# A nanobody against a Bacteroidota cupin domain

A tyrosine stands out on one strand of this target, a cupin type-1 domain-containing protein from Bacteroidota, because the starting nanobody's CDR3 loop meets it through both backbone and side chains. Every structure and outcome here is computed, not measured.

Target: MLEGDPSKEGPFTVRLQMPANYTIPPHTHPTIEHVTVIEGSAYFGMGNTLNRGAAKQLKRGGYAVLPANMAHYAFSKSRAVVQVHGMGPFAITYINPADDPRNKH

Starting binder: QVQLQESGGGLVQAGGSLRLSCAVSGSIFVLYSMDWYRQAPGKQRELVASLYIDGSTYYADSVKGRFTITRDNAKNTVYLQMNSLKPEDTAVYYCHAQPPGRGTDGSDYHYWGQGTQVTVSS

In silico complex, binder last:
């Protein structure tokens, strides 16, 4: 964690390691999300439905802005590290509730 | 890879308190769901508490009001504060982590610690 705490009010900067063959299903956040690829490549798409063919590849140094309350998804093919910057509290709301860990207990 | 190591277990008299720690290494875990499970002898492993990235929590009815899950993201550590302990709380307690995504093949990622023993005597 580089700055702040995403669970609390205020600015935060964290890095997420994405394993190989890893997918974050369609979801939204209540605040704008800024992403920078630090290592490897990551793929980002917009919409309520995962469409791997429509995703944009971001390589090391690649940058994207994911708007508040707009559905998007991400995936990796090989290991990647993505830096996330935004304003907390950071939350994830999945478009398909079956993807939410809270519903899989 | 993500590795979890529990500590803080031990023997305590009924009515007492313990705080369990789960140190997370090998990855930045701040966006993971974190859980505590327990398994008593001869019983199935059961979910005790969960802490989600938005700060929301879940507690099993048997521990609600007595146990509190928290995290310290700066230390990559999750805690379980256990108060008003009962002999029925005797179990091996396991830390568990789940990232916000899953394998492309649909499989879930589950990371488990080795467990720490909690024994509550009457």
């Amino acid at each position: 964690m580089l700055e702040g705490d995403p669970s609390k009010e205020g600015p935060f900067t964290v890095r997420l390691q994405m394993p190989a063959n890893y997918t974050i299903p369609p979801h939204t956040h209540p605040t704008i999300e800024h992403v920078t690829v630090i290592e490897g490549s990551a793929y980002f798409g917009m919409g309520n439905t995962l469409n791997r063919g429509a995703a944009k590849q971001l390589k090391r140094g690649g940058y994207a802005v994911l708007p508040a309350n707009m559905a998007h998804y991400a995936f990796s093919k090989s290991r990647a590290v993505v830096q996330v910057h935004g304003m907390g509290p950071f939350a994830i709301t999945y478009i398909n509730p079956a993807d939410d860990p809270r519903n899989k207990h | 890879q993500v590795q979890l190591q529990e500590s803080g277990g031990g023997l305590v008299q009924a009515g007492g308190s313990l705080r369990l720690s789960c140190a997370v290494s090998g990855s930045i875990f701040v966006l993971y769901s974190m859980d505590w499970y327990r398994q008593a002898p001869g019983k199935q492993r059961e979910l005790v508490a969960s802490l989600y990235i938005d700060g929301s929590t879940y507690y099993a009815d048997s521990v609600k009001g007595r146990f509190t899950i928290t995290r310290d993201n700066a230390k990559n550590t999750v805690y379980l504060q256990m108060n008003s302990l009962k002999p029925e709380d005797t179990a091996v307690y396991y830390c568990h982590a789940q990232p916000p995504g899953r394998g492309t093949d649909g499989s879930d990622y589950h990371y488990w610690g080795q467990g720490t023993q909690v024994t509550v005597s009457s």

That tyrosine is target Tyr22. Numbering is sequential along each chain, rather than following an antibody scheme. Swaps are always in the binder, and each mutant is compared with the parent sequence, the best design so far.

## CDR3 and CDR1 along the target's strands

With p.Gly26Ser+p.Tyr109Trp, the binder probably holds the target less tightly, by prediction. Binder Tyr109 normally lies against target Pro19 and Tyr22 and hydrogen-bonds to the Ala20 backbone, while Gly26 is peripheral. Tryptophan may fit poorly, but the mutant cannot be placed reliably, and either swap could be responsible.

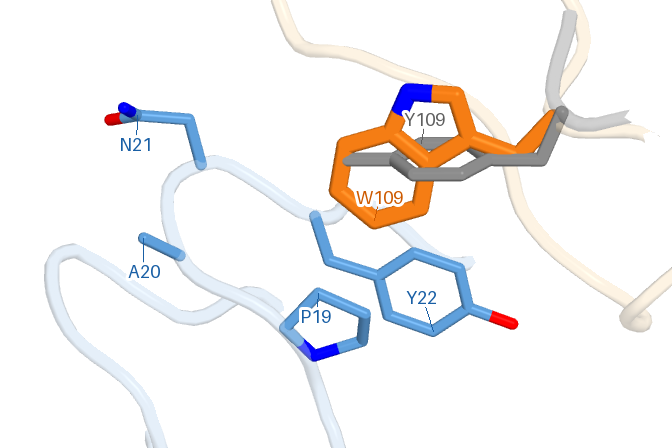
Close-up of p.Tyr109Trp by target Pro19, Ala20 and Tyr22, with the old side chain gray, the new one orange and target residues blue. In every panel, a dashed line is a polar contact in that particular model; the discussion ignores those that don't recur across predictions.

The p.Gln98Lys+p.Pro100Tyr pair reduces predicted affinity. In the parent, Gln98 grazes target Pro101, and the Pro100 backbone hydrogen-bonds to target Tyr94. No dependable bound structure emerges, so a loss of proline's rigidity and repulsion from target Lys104 are only possibilities.

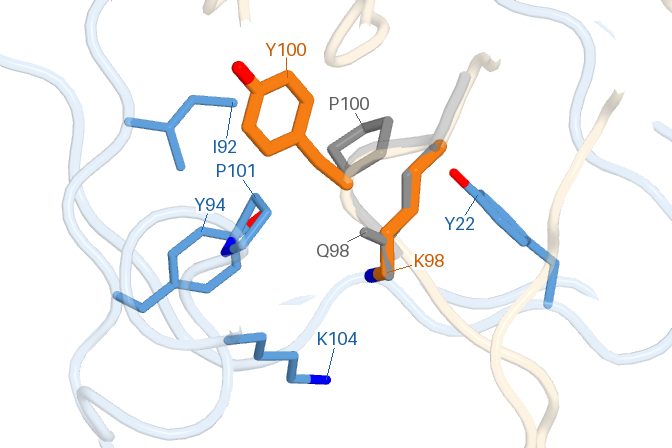
The p.Pro100Tyr+p.Gln98Lys swaps near target Tyr94, Pro101 and Lys104.

Carrying p.Val30Leu, the binder is essentially unchanged in predicted binding. Leucine meets the same target residues as valine, Met1, Pro6 and Val14, so this greasy patch seems to accept either. A new salt bridge from binder Arg71 to target Asp5 brings no evident benefit, and the parent stays.

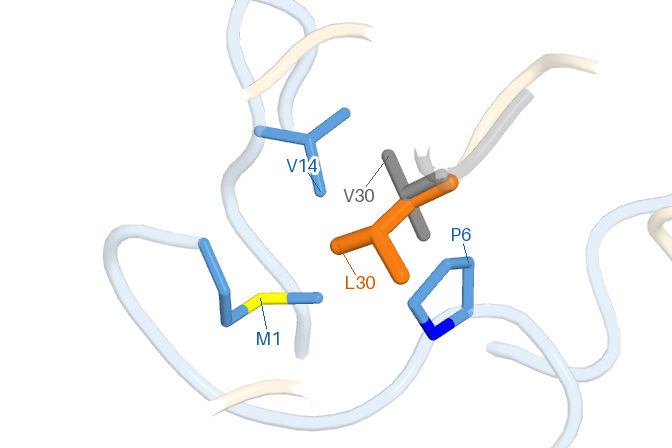
The p.Val30Leu swap beside target Met1, Pro6 and Val14.

With p.Ser27Tyr+p.Ile28Met, the modelled interaction roughly matches the parent's. Tyr27 covers target Arg15 and Gln17, which serine hardly reached, and position 28 moves from Arg15 to Leu16. Binder Asp108 loses its salt bridge to target Lys104, so gains and losses may cancel. Neither swap is kept.

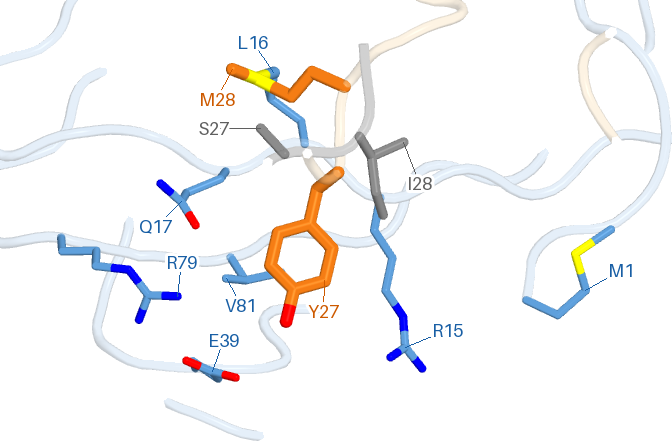
The p.Ile28Met+p.Ser27Tyr swaps near target Arg15, Leu16 and Gln17.

The p.Pro100Gly+p.Gly103Pro mutant is expected to bind less tightly, and its placement is uncertain. It loosens the backbone that bonds to target Tyr94 and stiffens the one passing target Asn21. Either change could distort CDR3.

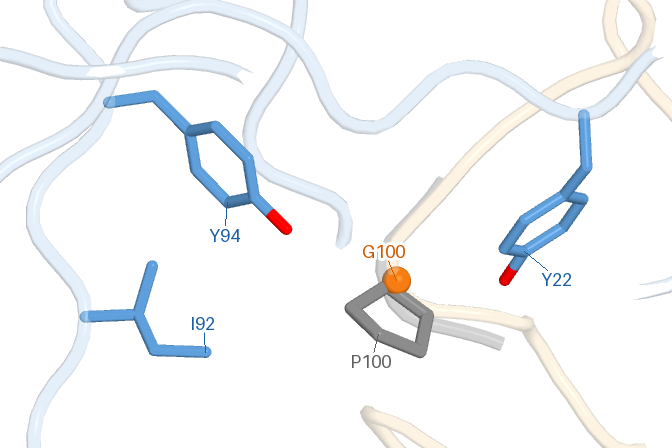
The p.Pro100Gly swap near target Tyr22, Ile92 and Tyr94.

The p.Ile28Ser+p.Tyr32Val pair enhances predicted affinity. Position 28 trades contact with target Arg15 for a hydrogen bond to the Met1 backbone. Tyr32 only brushed target Leu16, whereas Val32 rests against Pro101 and Arg102. Binder Leu31 leaves target Leu16 and Phe90, suggesting that the smaller side chains let CDR1 resettle. Both swaps enter the parent sequence and share the credit.

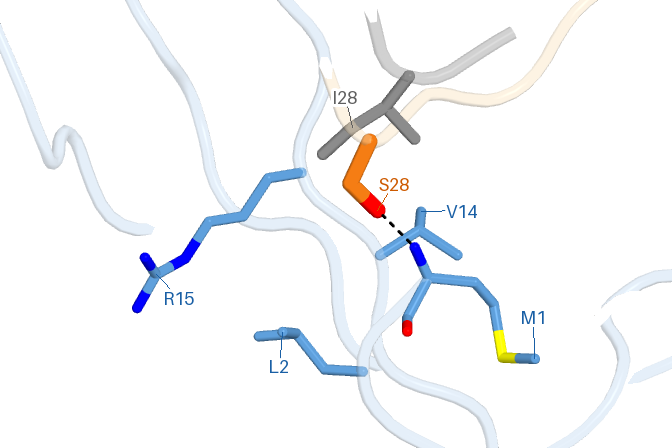
The p.Ile28Ser swap near target Met1, Val14 and Arg15.

## CDR2 and the tip of CDR3

Carrying p.Asp54Pro, the binder is improved in predicted binding, and the swap is kept. Proline sits against target Ala91 just as aspartate did. Nearby, binder Ile53 gains a backbone hydrogen bond with target Arg102, so the benefit may come from loop shape in this particular parent.

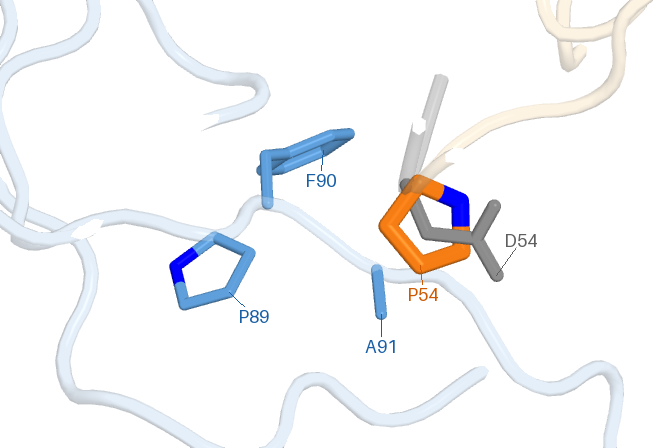
The p.Asp54Pro swap beside target Pro89, Phe90 and Ala91.

With p.Phe29Trp+p.Pro54Leu+p.Thr104Phe, the computed interaction is far weaker. Trp29 remains marginal, Leu54 adds target Pro89, and Phe104 spreads onto target Arg52 and Phe75. However, threonine's hydrogen bond to target Thr23 disappears, as do the links from binder Ser33 to target Lys104 and from binder Ile53 to target Phe90 and Arg102. Extra bulk apparently cannot replace them.

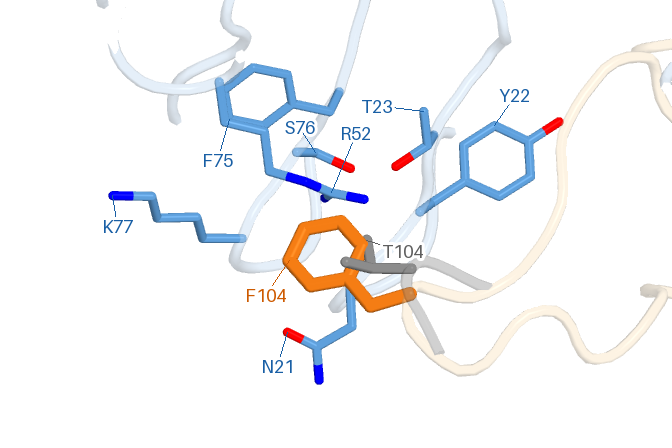
The p.Thr104Phe swap among target Asn21, Thr23, Arg52 and Phe75.

Predictions have p.Arg102Asp+p.Thr104Arg binding far less tightly, with no trustworthy placement. Binder Arg102 and Thr104 ordinarily pair backbone to backbone with target Thr23 and Asn21. The new aspartate may repel target Asp99, and the new arginine may repel target Arg52.

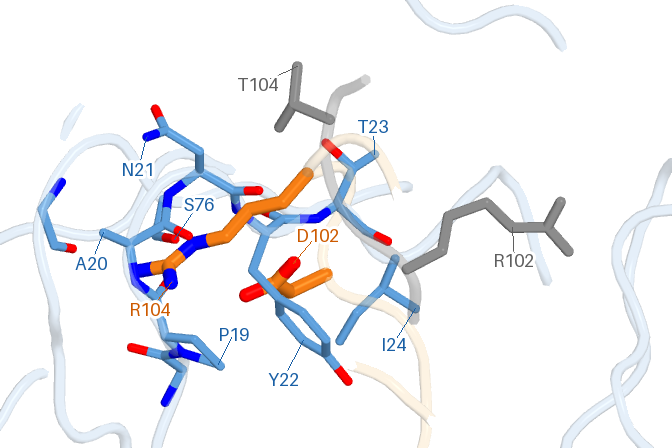
The p.Arg102Asp+p.Thr104Arg mutant laid onto the parent's pose, near target Asn21, Tyr22 and Thr23.

The p.Thr104Asp+p.Asp108Tyr pair is about neutral for predicted affinity and is not kept. Asp104 retains the backbone pairing with target Asn21 and the bond to Thr23, while exchanging other hydrogen bonds for a salt bridge to Arg52. Position 108, previously free, reaches target Ala98 and Pro101. Opposing effects could be hidden here.

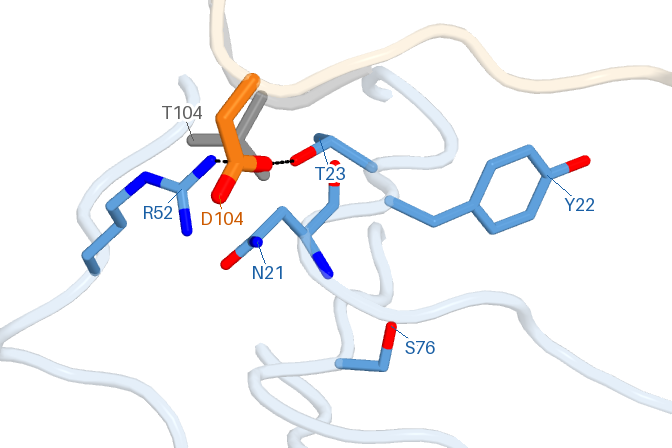
The p.Thr104Asp swap near target Asn21, Thr23 and Arg52.

## Around the target's C-terminal tail

Carrying p.Phe29Leu+p.Ser33Gly+p.Pro54Trp, the binder is severely impaired in predicted binding. Glycine lacks the hydroxyl that Ser33 offers target Lys104, and tryptophan may crowd target Ala91. Phe29 makes little contact in the parent. Without a credible bound structure, the cause stays open.

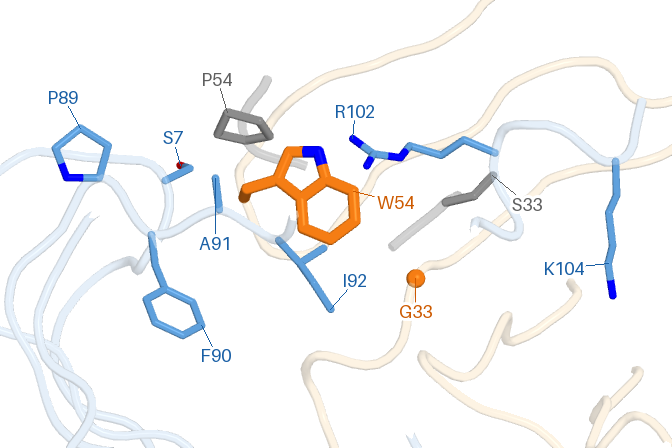
The p.Pro54Trp+p.Ser33Gly swaps near target Ala91, Arg102 and Lys104.

With p.Ser50Tyr alone, the modelled interaction is far weaker. Serine only skims target Lys104, while tyrosine leans on target His105. The lysine loses binder Ser33 and Asp35 and pairs with Asp108 instead, and binder Ile53 leaves target Phe90. The ring probably pushes the tail out of position.

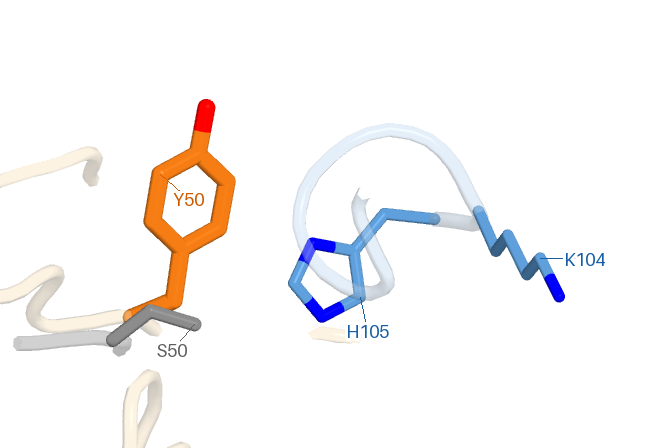
The p.Ser50Tyr swap beside target Lys104 and His105.

The p.Ser33Glu mutant is expected to bind less tightly. Glutamate might seem a natural partner for target Lys104, but it lies against target Arg102 and forfeits serine's hydrogen bond. The lysine again switches from binder Asp35 to Asp108, suggesting that reach matters as much as charge.

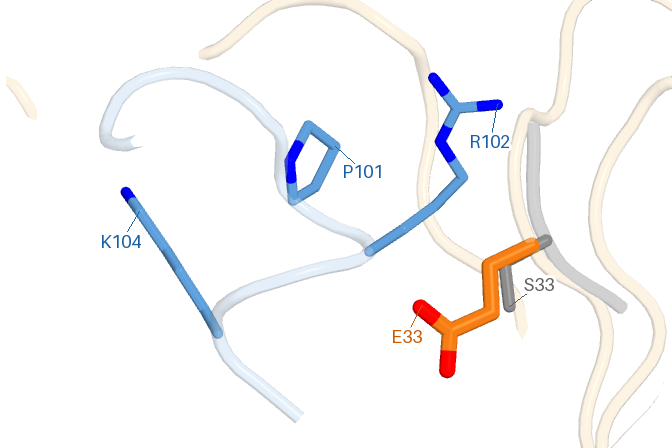
The p.Ser33Glu swap near target Pro101, Arg102 and Lys104.

## Across the three loops

The p.Phe29Ile+p.Pro54Lys pair sharply reduces predicted affinity. Position 29 loses its faint contact with target Val14, and Lys54 abandons target Ala91 to hover near Ser7. Binder Val30, Val32 and Ser33 lose target Leu16, Pro101 and Lys104 respectively, which suggests a broad shift that cannot be pinned on one swap.

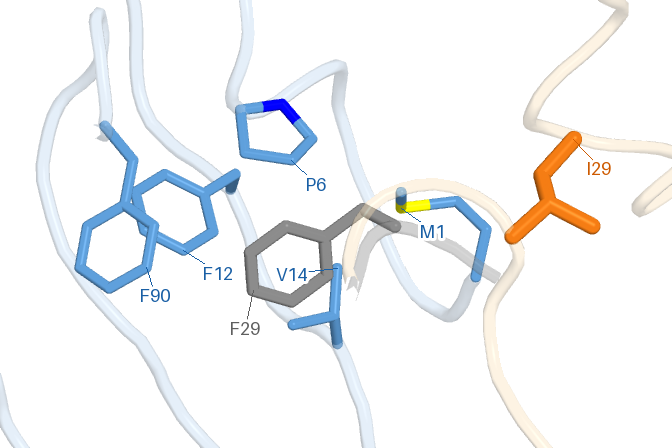
The p.Phe29Ile swap near target Pro6, Val14 and Phe90.

Carrying p.Val30Leu+p.Tyr58Lys+p.Asp108Tyr, the binder is improved in predicted binding, and all three swaps are kept. Leu30 retains target Leu16 and extends to Phe90, while binder Ser28 gains backbone pairing with target Gln17. Position 58 loses a glancing contact with target His105, and Tyr108 just reaches target Ala98. Leucine was neutral earlier, so it may help only in the resettled CDR1, or its companions may be responsible.

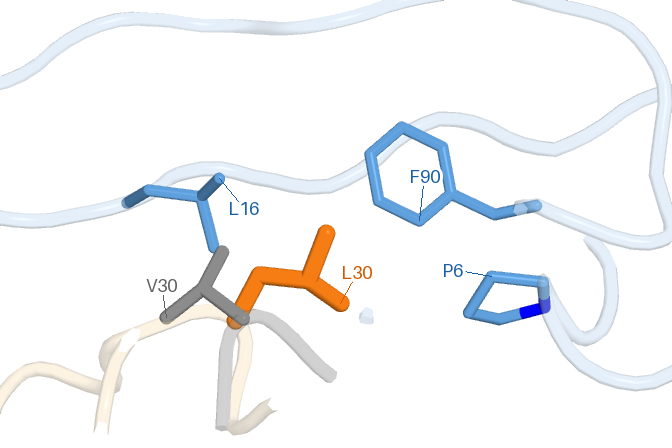
The p.Val30Leu swap near target Pro6, Leu16 and Phe90.

With p.Thr104Asp+p.Tyr109Pro, the computed interaction is weaker. Asp104 again bridges to target Arg52, but Pro109 gives up tyrosine's contact with target Pro19 and Tyr22. Since Asp104 was tolerated in an earlier pair, the missing ring is the likelier cause.

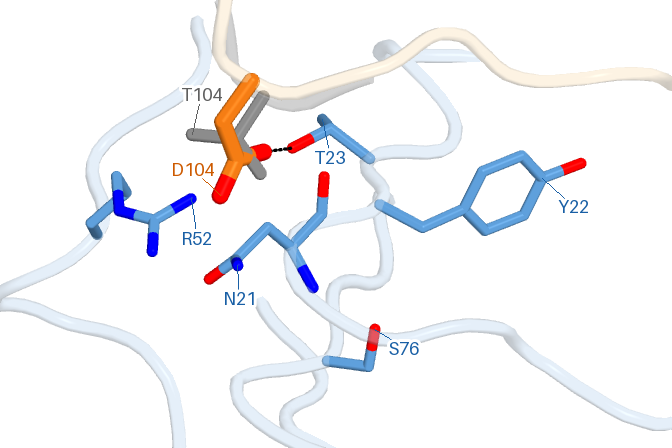
The p.Thr104Asp swap beside target Asn21, Thr23 and Arg52.

The p.Pro54Asp+p.His110Asp mutant is predicted to bind more tightly and becomes the parent sequence. Restored Asp54 still meets target Ala91, while Asp110 forms a salt bridge to target Lys104 where histidine had no stable partner. CDR1 also shifts, bringing Phe29 against target Arg15 and Leu30 against Val14. The bridge is a plausible source of the gain, though it is not tested alone. Proline at 54 is evidently dispensable here.

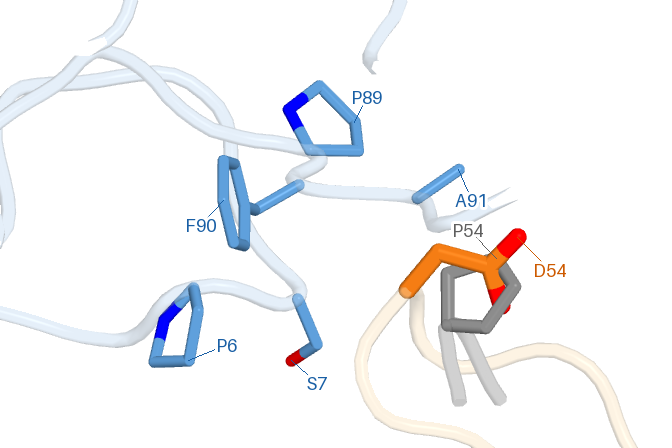
The p.Pro54Asp swap near target Pro89, Phe90 and Ala91.

The p.Ile53Leu+p.Asp54Ser+p.Gly55Trp combination greatly reduces predicted affinity. Leu53 keeps target Pro6 and Phe90 but lacks isoleucine's backbone pairing with Ser7. Ser54 largely withdraws from target Ala91, and Trp55 presses on Ser7 and Lys8. Binder Leu30 also loses its backbone pairing with target Arg15, so the remodelled CDR2 may unseat CDR1.

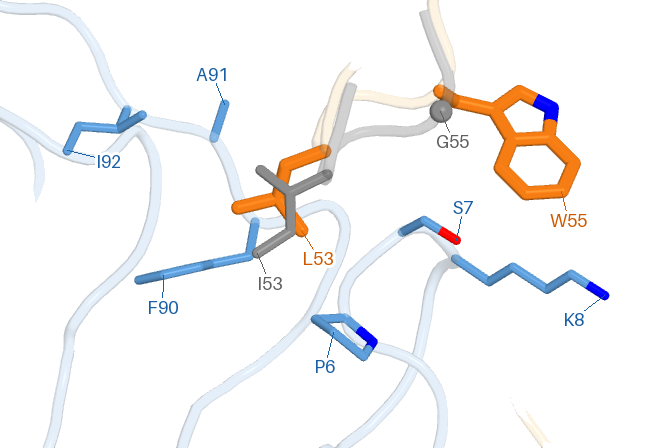
The p.Ile53Leu+p.Gly55Trp swaps near target Pro6, Ser7, Lys8 and Phe90.

Carrying the reversion p.Tyr108Asp, the binder is impaired in predicted binding. In this parent, Tyr108 lies against target Pro101 and Lys104, whereas aspartate finds no lasting partner. Binder Gln98 and Asp110 also release the lysine, implying that the ring holds it in place for them.

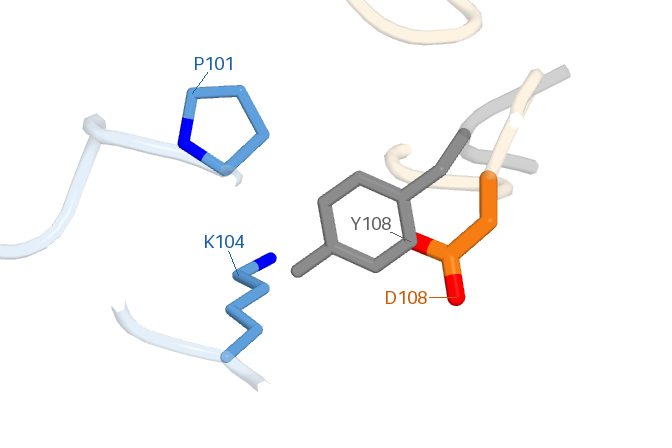
The p.Tyr108Asp swap beside target Pro101 and Lys104.

## What the target wants

The best design carries p.Ile28Ser+p.Val30Leu+p.Tyr32Val+p.Tyr58Lys+p.Asp108Tyr+p.His110Asp. It is predicted to bind far better than the starting nanobody, and its interface is modelled with confidence.

Final binder: QVQLQESGGGLVQAGGSLRLSCAVSGSSFLLVSMDWYRQAPGKQRELVASLYIDGSTKYADSVKGRFTITRDNAKNTVYLQMNSLKPEDTAVYYCHAQPPGRGTDGSYYDYWGQGTQVTVSS

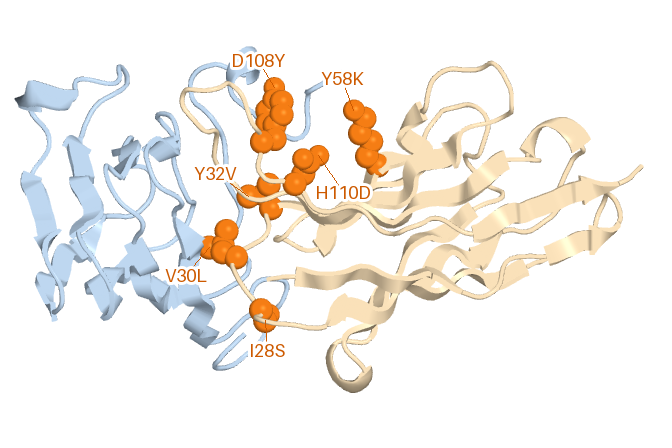
The whole final complex, with the target pale blue, the binder pale orange and side chains that differ from the start as orange spheres.

The predictions favor a CDR3 whose backbone follows the target's Asn21 to Thr23 strand. That means keeping binder Pro100, Gly101 and Arg102, a small polar residue at 104, and Tyr109 against target Pro19 and Tyr22. Target Lys104 is best served by binder His96, Gln98 and Asp110 as polar partners, with the Tyr108 ring alongside.

In CDR1, they favor small residues at 28, 32 and 33, with Phe29 and Leu30 along the target's Val14 to Gln17 strand. In CDR2, they favor Ile53 against target Pro6 and Phe90, and a compact aspartate or proline at 54 beside target Ala91.

The clearest things to avoid are tyrosine at binder position 50, glutamate at 33 and a return to aspartate at 108, each of which lowers predicted binding on its own. Long or bulky residues at 54, 55 and 104, and replacements of Phe29, Pro100 or Tyr109, are also disfavored, although that evidence comes only from combined swaps.